Much of this site is a stretch of β-strands where charged side chains sit among a few greasy ones. A binder must cover the greasy groups without stranding the charges away from water or a partner. The target is the ribosome hibernation promoting factor from Burkholderiaceae, and the binder is a helical miniprotein of 76 residues.

Target sequence: MNVQLSGHHVEVTPAIRDYLTEKLSRVRRHFDQVIDIHATFSVERSFQKAALRLHVKGHDFQAEDVENDLYAAIDLVVDKLDKQVLKYKNKNQEHHSDLKRQTA

Starting binder: SPEPFDYEWFFEMLMAVFGPTEELMRAEEEYKGSSSERERRRIFRRLLEALLRENAGNERRRRILEKARRVLEAAQ

Predicted structure:
């Protein structure tokens, strides 16, 4: 699993890296294998934006949000990703079940 | 000296927070057709005012919009 973090007008500290890694554990447990994680952090006029892209086999997830605190922005982005991932998993399970019923 | 307003960054931020609402998509299209800073500022101010009215009952969204308006009015 590859993790890339970049900052624009903000330093990506070890604390930010550790916080993101811990928060992502909730999202990662939905997949057997996450291939890549790319996170970008940017600051503009004290707005702090986080954007995250999660690559799994055959699909990409992307979310972003802003707050006045970068850790709060990370929390919101991870929540958005978790919701997308759950929706994706439910959709895949339904299609697989339908195909097996039709052929039996 | 005052920093210029990064309209594209703020459009991306608003898209992240609010999604592709009709007001946001319309404002972005008008922005793409604009030819002066005065016109861009007017377009963005009107967008912020419309979003503030639509989100009057949402404290987080209102805080974000009011801060964006203050930054816009302070920029050159």
């Amino acid at each position: 699993m590859n993790v890339q973090l970049s900052g624009h007008h903000v330093e990506v500290t070890p604390a930010i890296r550790d916080y993101l890694t811990e928060k992502l554990s909730r999202v990662r447990r939905h997949f057997d294998q996450v291939i890549d994680i790319h996170a970008t952090f940017s600051v503009e006029r004290s707005f702090q934006k986080a954007a995250l892209r999660l690559h799994v086999k055959g699909h990409d997830f992307q979310a972003e949000d802003v707050e006045n605190d970068l850790y709060a922005a990370i929390d919101l982005v991870v929540d958005k990703l978790d919701k997308q991932v759950l929706k994706y998993k439910n959709k895949n399970q339904e299609h697989h079940s339908d195909l097996k019923r039709q052929t039996a | 000296s005052p920093e210029p307003f990064d309209y594209e960054w703020f459009f991306e931020m608003l898209m992240a927070v609010f999604g592709p609402t009709e007001e946001l998509m319309r404002a972005e299209e008008e922005y793409k057709g604009s030819s002066s800073e005065r016109e861009r500022r007017r377009i963005f101010r009107r967008l912020l005012e419309a979003l503030l009215r639509e989100n009057a009952g949402n404290e987080r969204r209102r805080r974000i919009l009011e801060k964006a308006r203050r930054v816009l009015e302070a920029a050159q």

All structures and binding effects here come from computation, not measurement. Each candidate mutates the reference, the best binder so far, which is initially the starting design.

The first candidate is Arg60→Ala, in the binder's fourth helix. The arginine forms salt bridges with target Asp65 and Glu67 and hydrogen-bonds to the backbone of target Val66. The mutation is predicted to weaken binding greatly. The model cannot place the variant with confidence, probably because a methyl group replaces none of those polar interactions.

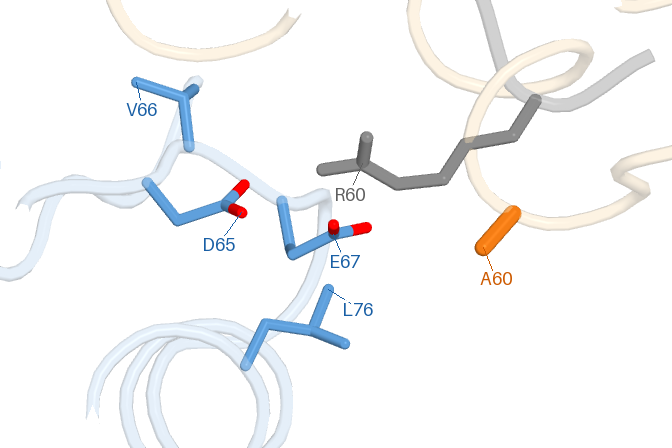
Arg60→Ala beside Asp65, Val66 and Glu67, with the old side chain gray, the new one orange and target residues blue. Only one of the repeated predictions is pictured each time, with dashes for its possible hydrogen bonds; the text goes by what most predictions agree on, which may be fewer bonds.

In the same helix, Ile64→Ala comes with Ala75→Leu. Ile64 grazes target Phe47 and Val66, while Ala75 just reaches target Arg45. With this pair, the modelled complex seems far more loosely bound. No reliable pose emerges, and such faint original contacts do not reveal which mutation is responsible.

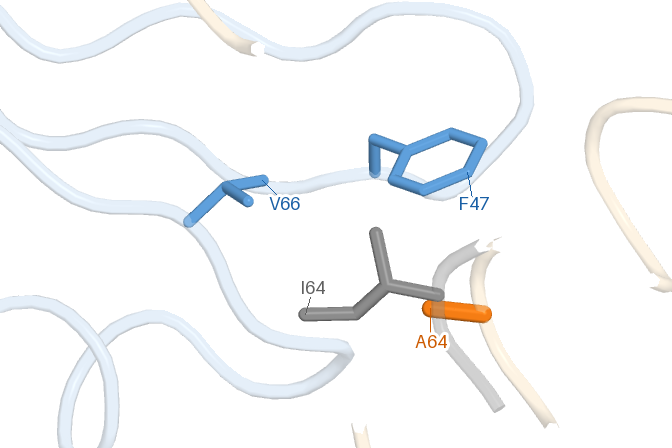
Ile64→Ala, overlaid on the reference pose, near target Phe47 and Val66.

Next come Ala16→Trp and Val71→Gln. Ala16, in the first helix, rests against target Glu64 and hydrogen-bonds through its backbone to target Lys80; Val71 lies against target Arg45. This variant is predicted to be a much worse binder than the reference, and its placement is uncertain. A bulky indole may not fit where alanine sat, although the glutamine could also contribute.

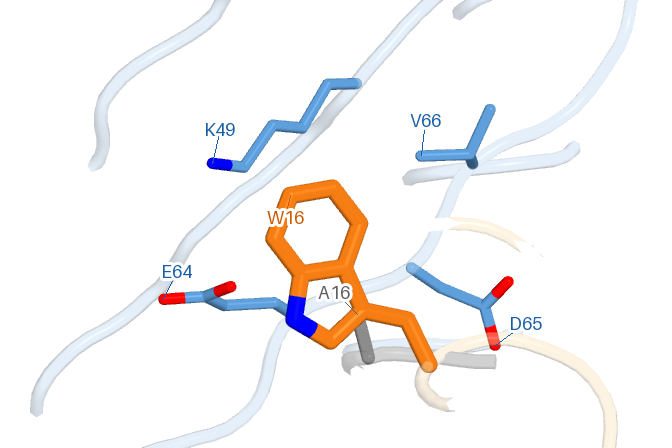
Ala16→Trp among target Lys49, Glu64, Asp65 and Val66.

Lys67→Gln is paired with Val71→Ala. The lysine hydrogen-bonds to target Ser46 and leans on both Ser46 and Phe47, while the valine meets target Arg45. Together, the mutations improve predicted binding. Gln67 keeps a hydrogen bond to Ser46 and contact with Phe47, and adds a hydrogen bond to target Asn68. Ala71 still touches Arg45. Binder Ile64 and Ala68 now settle against Phe47, though binder Glu3 loses its salt bridge to Arg45. Shorter side chains may let the helix sit closer, but neither mutation can be credited alone. Both enter the reference.

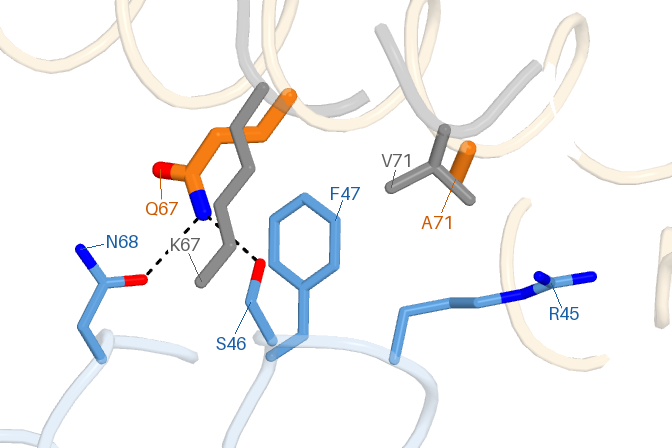
Lys67→Gln and Val71→Ala with target Arg45, Ser46, Phe47 and Asn68.

Phe10→Ile and Arg60→Asn alter a ring lying on target Glu44, Arg45 and Phe47, and the arginine bridging target Asp65 and Glu67. With these mutations, the complex is expected to be held far more loosely. It has no dependable pose. Asparagine's short, neutral side chain could explain this, leaving isoleucine's effect unresolved.

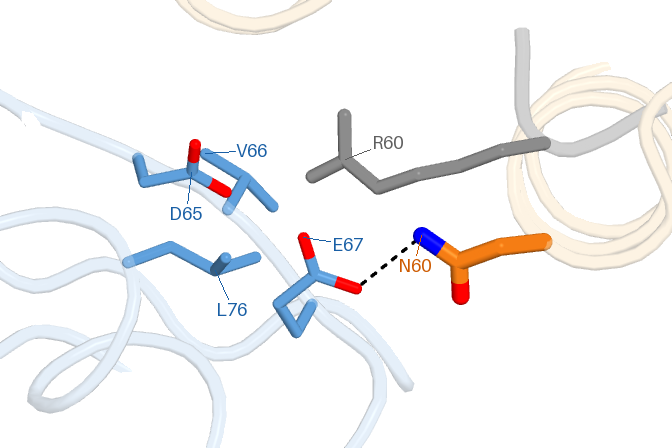
Arg60→Asn beside target Asp65, Val66 and Glu67.

Gln67→Trp replaces the amide that hydrogen-bonds to target Ser46 and Asn68 and touches Phe47. The variant is computed to be a far worse binder than the reference, with no trustworthy docking arrangement. Tryptophan probably crowds the site and cannot reproduce the amide's hydrogen bonds.

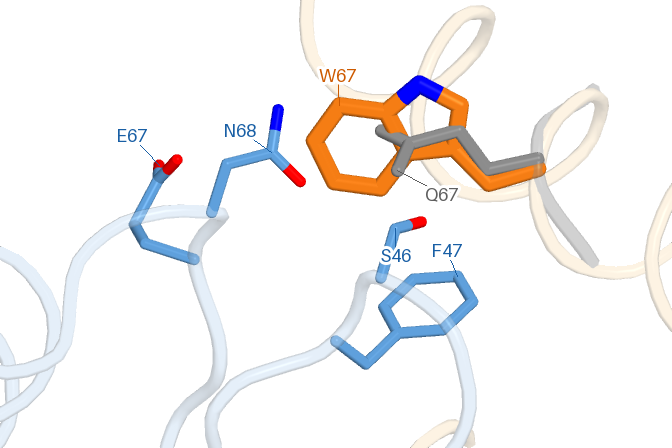
Gln67→Trp, overlaid on the reference pose, near target Ser46, Phe47 and Asn68.

Asp6→Ser accompanies Arg60→Ser. Asp6, in the binder's opening loop, sits near the like-charged target Glu44, while Arg60 pairs with target Asp65 and Glu67. The combination sharply weakens predicted binding, and the pose becomes uncertain. Any relief of repulsion at position 6 is probably outweighed by losing the arginine.

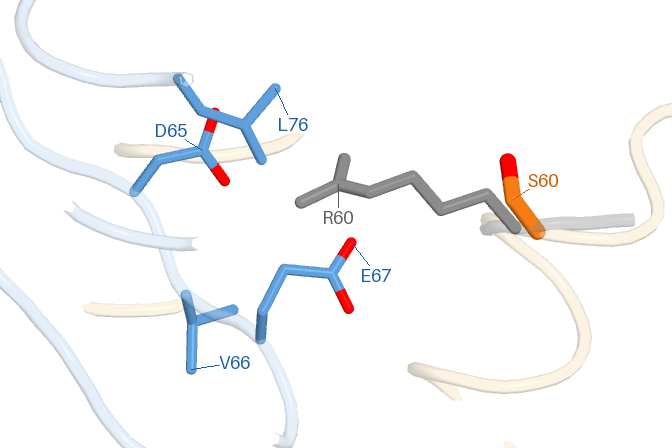
Arg60→Ser, overlaid on the reference pose, beside target Asp65, Val66 and Glu67.

Met13→Ala trims a first-helix side chain that lies across target Phe47 and Val66. With this mutation, the modelled complex seems more tightly bound. Ala13 only brushes target Lys49 and Val66, and binder Ala71 loses its contact with target Arg45. These contacts do not explain the gain; perhaps a small, uncharged residue lets the surrounding helix seat more comfortably. Ala13 is carried forward.

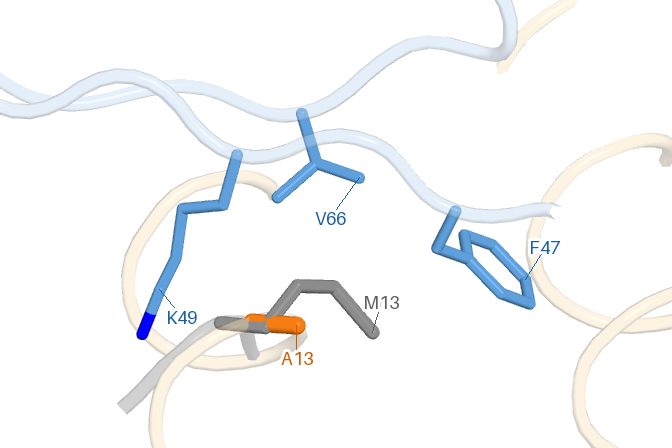
Met13→Ala near target Phe47, Lys49 and Val66.

Ala16→Glu changes the residue nestled against target Glu64, with its backbone bonded to target Lys80. The variant is predicted to bind much worse than the reference and finds no convincing pose. It likely forces both extra bulk and negative charge toward target Glu64 and Asp65.

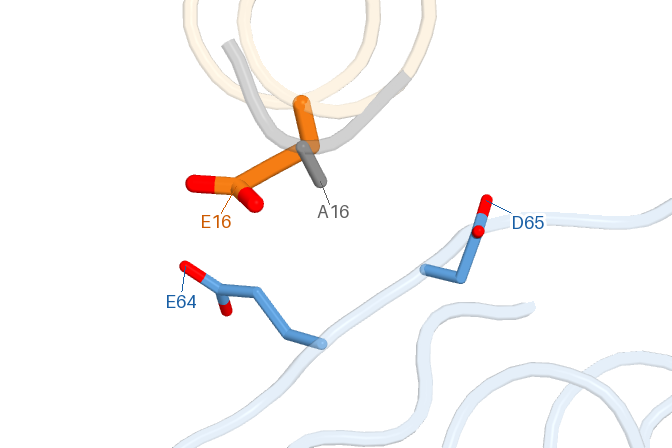
Ala16→Glu beside target Glu64 and Asp65.

Ala16→Gly and Arg60→Lys remove the methyl group against target Glu64 and swap the cation serving target Asp65 and Glu67. They greatly weaken computed binding. Gly16 makes only glancing contact with target Glu64 and Lys80, as does Lys60 with target Glu67 and Leu76. Lysine may lack the reach and multiple donors of arginine's guanidinium, and glycine may loosen the helix; their shares cannot be separated.

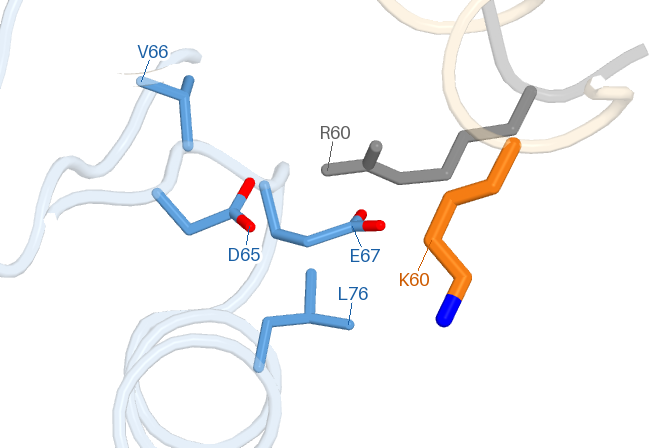
Arg60→Lys near target Asp65, Val66, Glu67 and Leu76.

Ile64→Met changes a branched side chain resting on target Phe47. With methionine, the predicted complex seems far more loosely bound. Met64 touches both Phe47 and target Val66, so contacts alone do not account for the loss. Isoleucine's compact shape may matter more than reach.

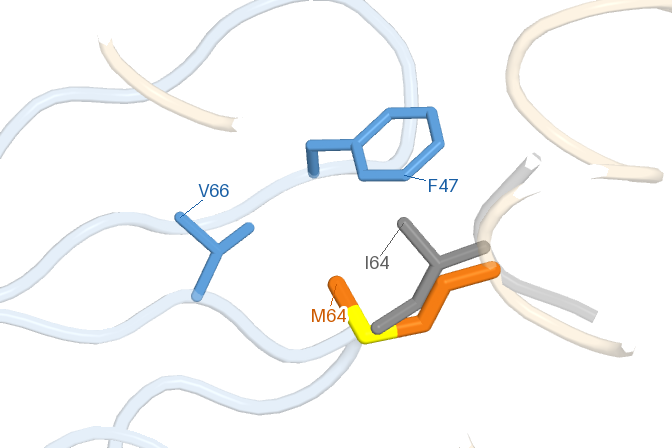
Ile64→Met against target Phe47 and Val66.

Glu12→Met replaces the first-helix acid that forms a salt bridge with target Lys49. This variant is expected to be a worse binder than the reference. Met12 has no lasting target contact. Binder Trp9 and Phe10 gain packing on target Ser42 and Arg45, respectively, but that apparently does not repay the lost charge pair.

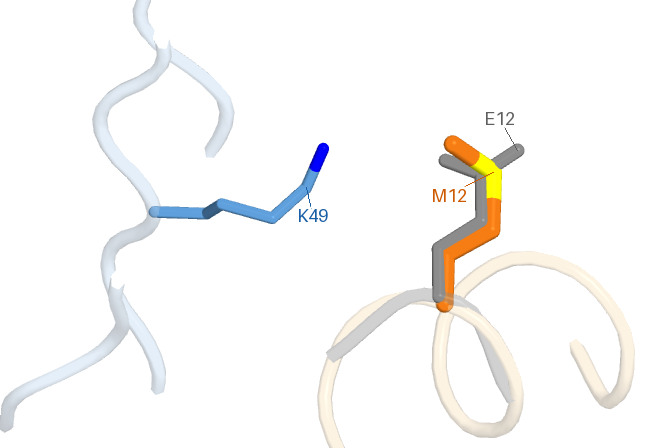
Glu12→Met beside target Lys49.

Ala13→Glu alters a residue lightly touching target Lys49 and Val66. It weakens predicted binding severely, leaving no credible pose. Despite the nearby lysine, the carboxylate would probably be trapped beside greasy Phe47 and Val66 and near the target's acids.

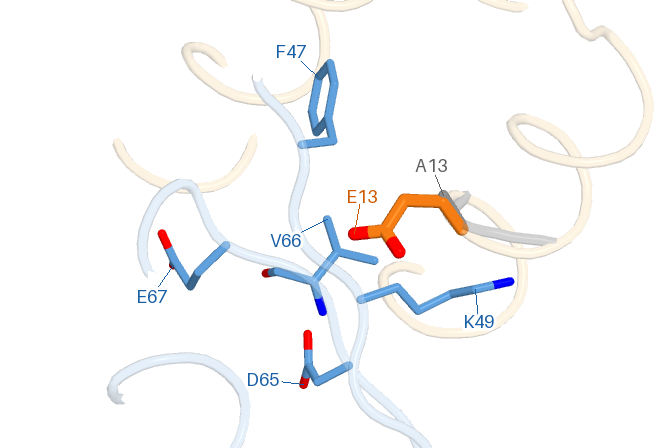
Ala13→Glu, overlaid on the reference pose, among target Phe47, Lys49, Asp65, Val66 and Glu67.

Asp6→Tyr joins Ala16→Leu. The aspartate touches target Glu44, and the alanine contacts target Glu64 and Lys80. With this pair, the modelled complex seems much looser, and its arrangement is unresolved. Crowding at position 16 would fit the earlier candidates, but tyrosine may share the blame.

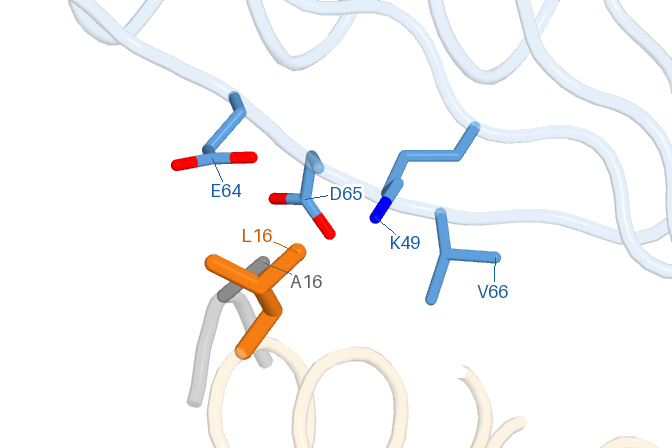
Ala16→Leu among target Lys49, Glu64, Asp65 and Val66.

Trp9→Gln comes with Glu12→His. Trp9 hydrogen-bonds to target Ser42 and spreads over Glu44, Phe47 and Lys49, while Glu12 pairs with that lysine. The variant is predicted to be a far worse binder than the reference and cannot be confidently positioned. The drop exceeds that for Glu12→Met, suggesting that the broad indole matters, although histidine could carry its own cost.

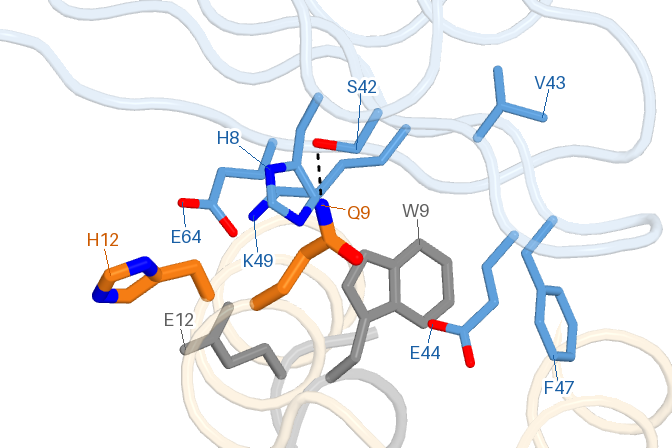
Trp9→Gln and Glu12→His near target Ser42, Glu44, Phe47 and Lys49.

Ala68→Met lengthens a fourth-helix residue that now only skims target Phe47. The mutation improves predicted binding. Met68 lies against the ring, probably covering greasy surface that alanine left open. Binder Pro4 gains a backbone hydrogen bond to target Arg45, and binder Trp9 and Phe10 add packing on target Ser42 and Arg45. Met68 joins the reference.

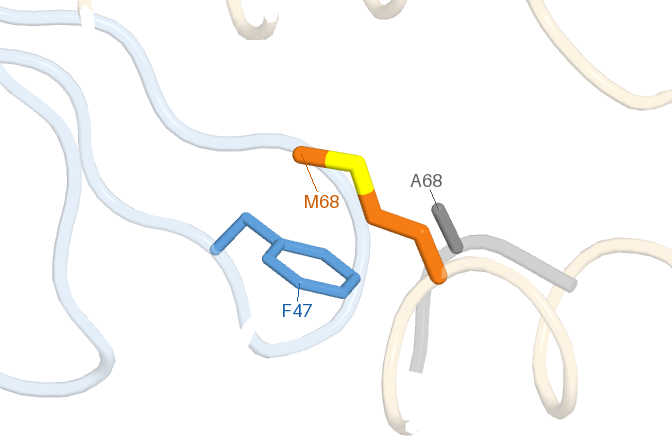
Ala68→Met against target Phe47.

Ala16→Gln replaces the methyl group now lying against target Glu64 and Asp65. With glutamine, the modelled complex seems far more loosely bound. Gln16 retains contact with Glu64 and the backbone bond to target Lys80, and binder Ala13 meets target Val66. However, binder Glu12 approaches the like-charged Glu64, Pro4 loses its hydrogen bond, and Trp9 loses packing on target Ser42 and Val43. Even a neutral side chain of this size appears to displace the helix.

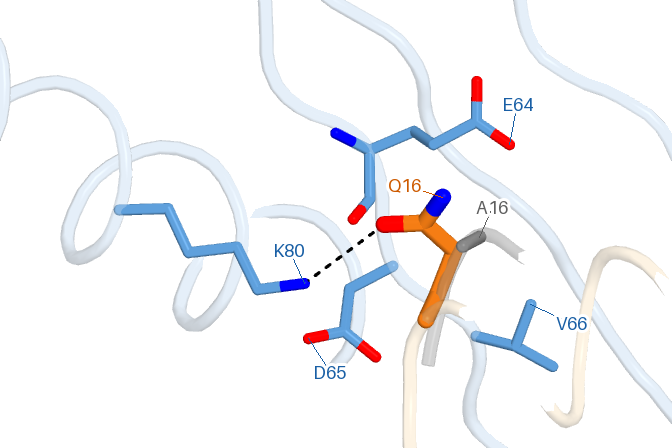
Ala16→Gln among target Glu64, Asp65, Val66 and Lys80.

The best design overall carries Met13→Ala, Lys67→Gln, Ala68→Met and Val71→Ala. It is predicted to bind far better than the starting design, with a confidently modelled interface.

Final binder: SPEPFDYEWFFEALMAVFGPTEELMRAEEEYKGSSSERERRRIFRRLLEALLRENAGNERRRRILEQMRRALEAAQ

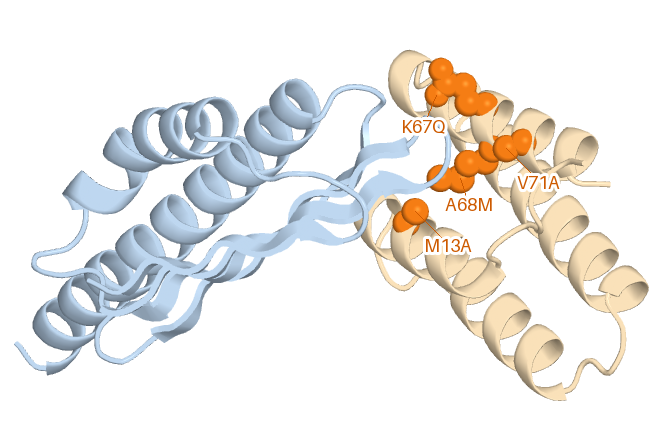
The whole final complex, with the target pale blue, the binder pale orange and side chains that differ from the start as orange spheres.

The predictions favor a binder that surrounds target Phe47 with well-fitted side chains: aromatic Trp9 and Phe10, flexible Met68, and Gln67, whose amide also bonds to target Asn68. Around this core they favor matched charges, with binder Arg60 engaging target Asp65 and Glu67, and binder Glu12 meeting target Lys49. Binder Arg63 also pairs with Glu67, though it was never varied.

Elsewhere, they favor alanine at binder positions 13 and 16 and isoleucine at 64; alanine at 71 was favored only alongside Gln67. The changes to avoid are replacing Arg60, removing the acid at 12, adding an acid at 13, enlarging 16, and putting methionine at 64 or tryptophan at 67.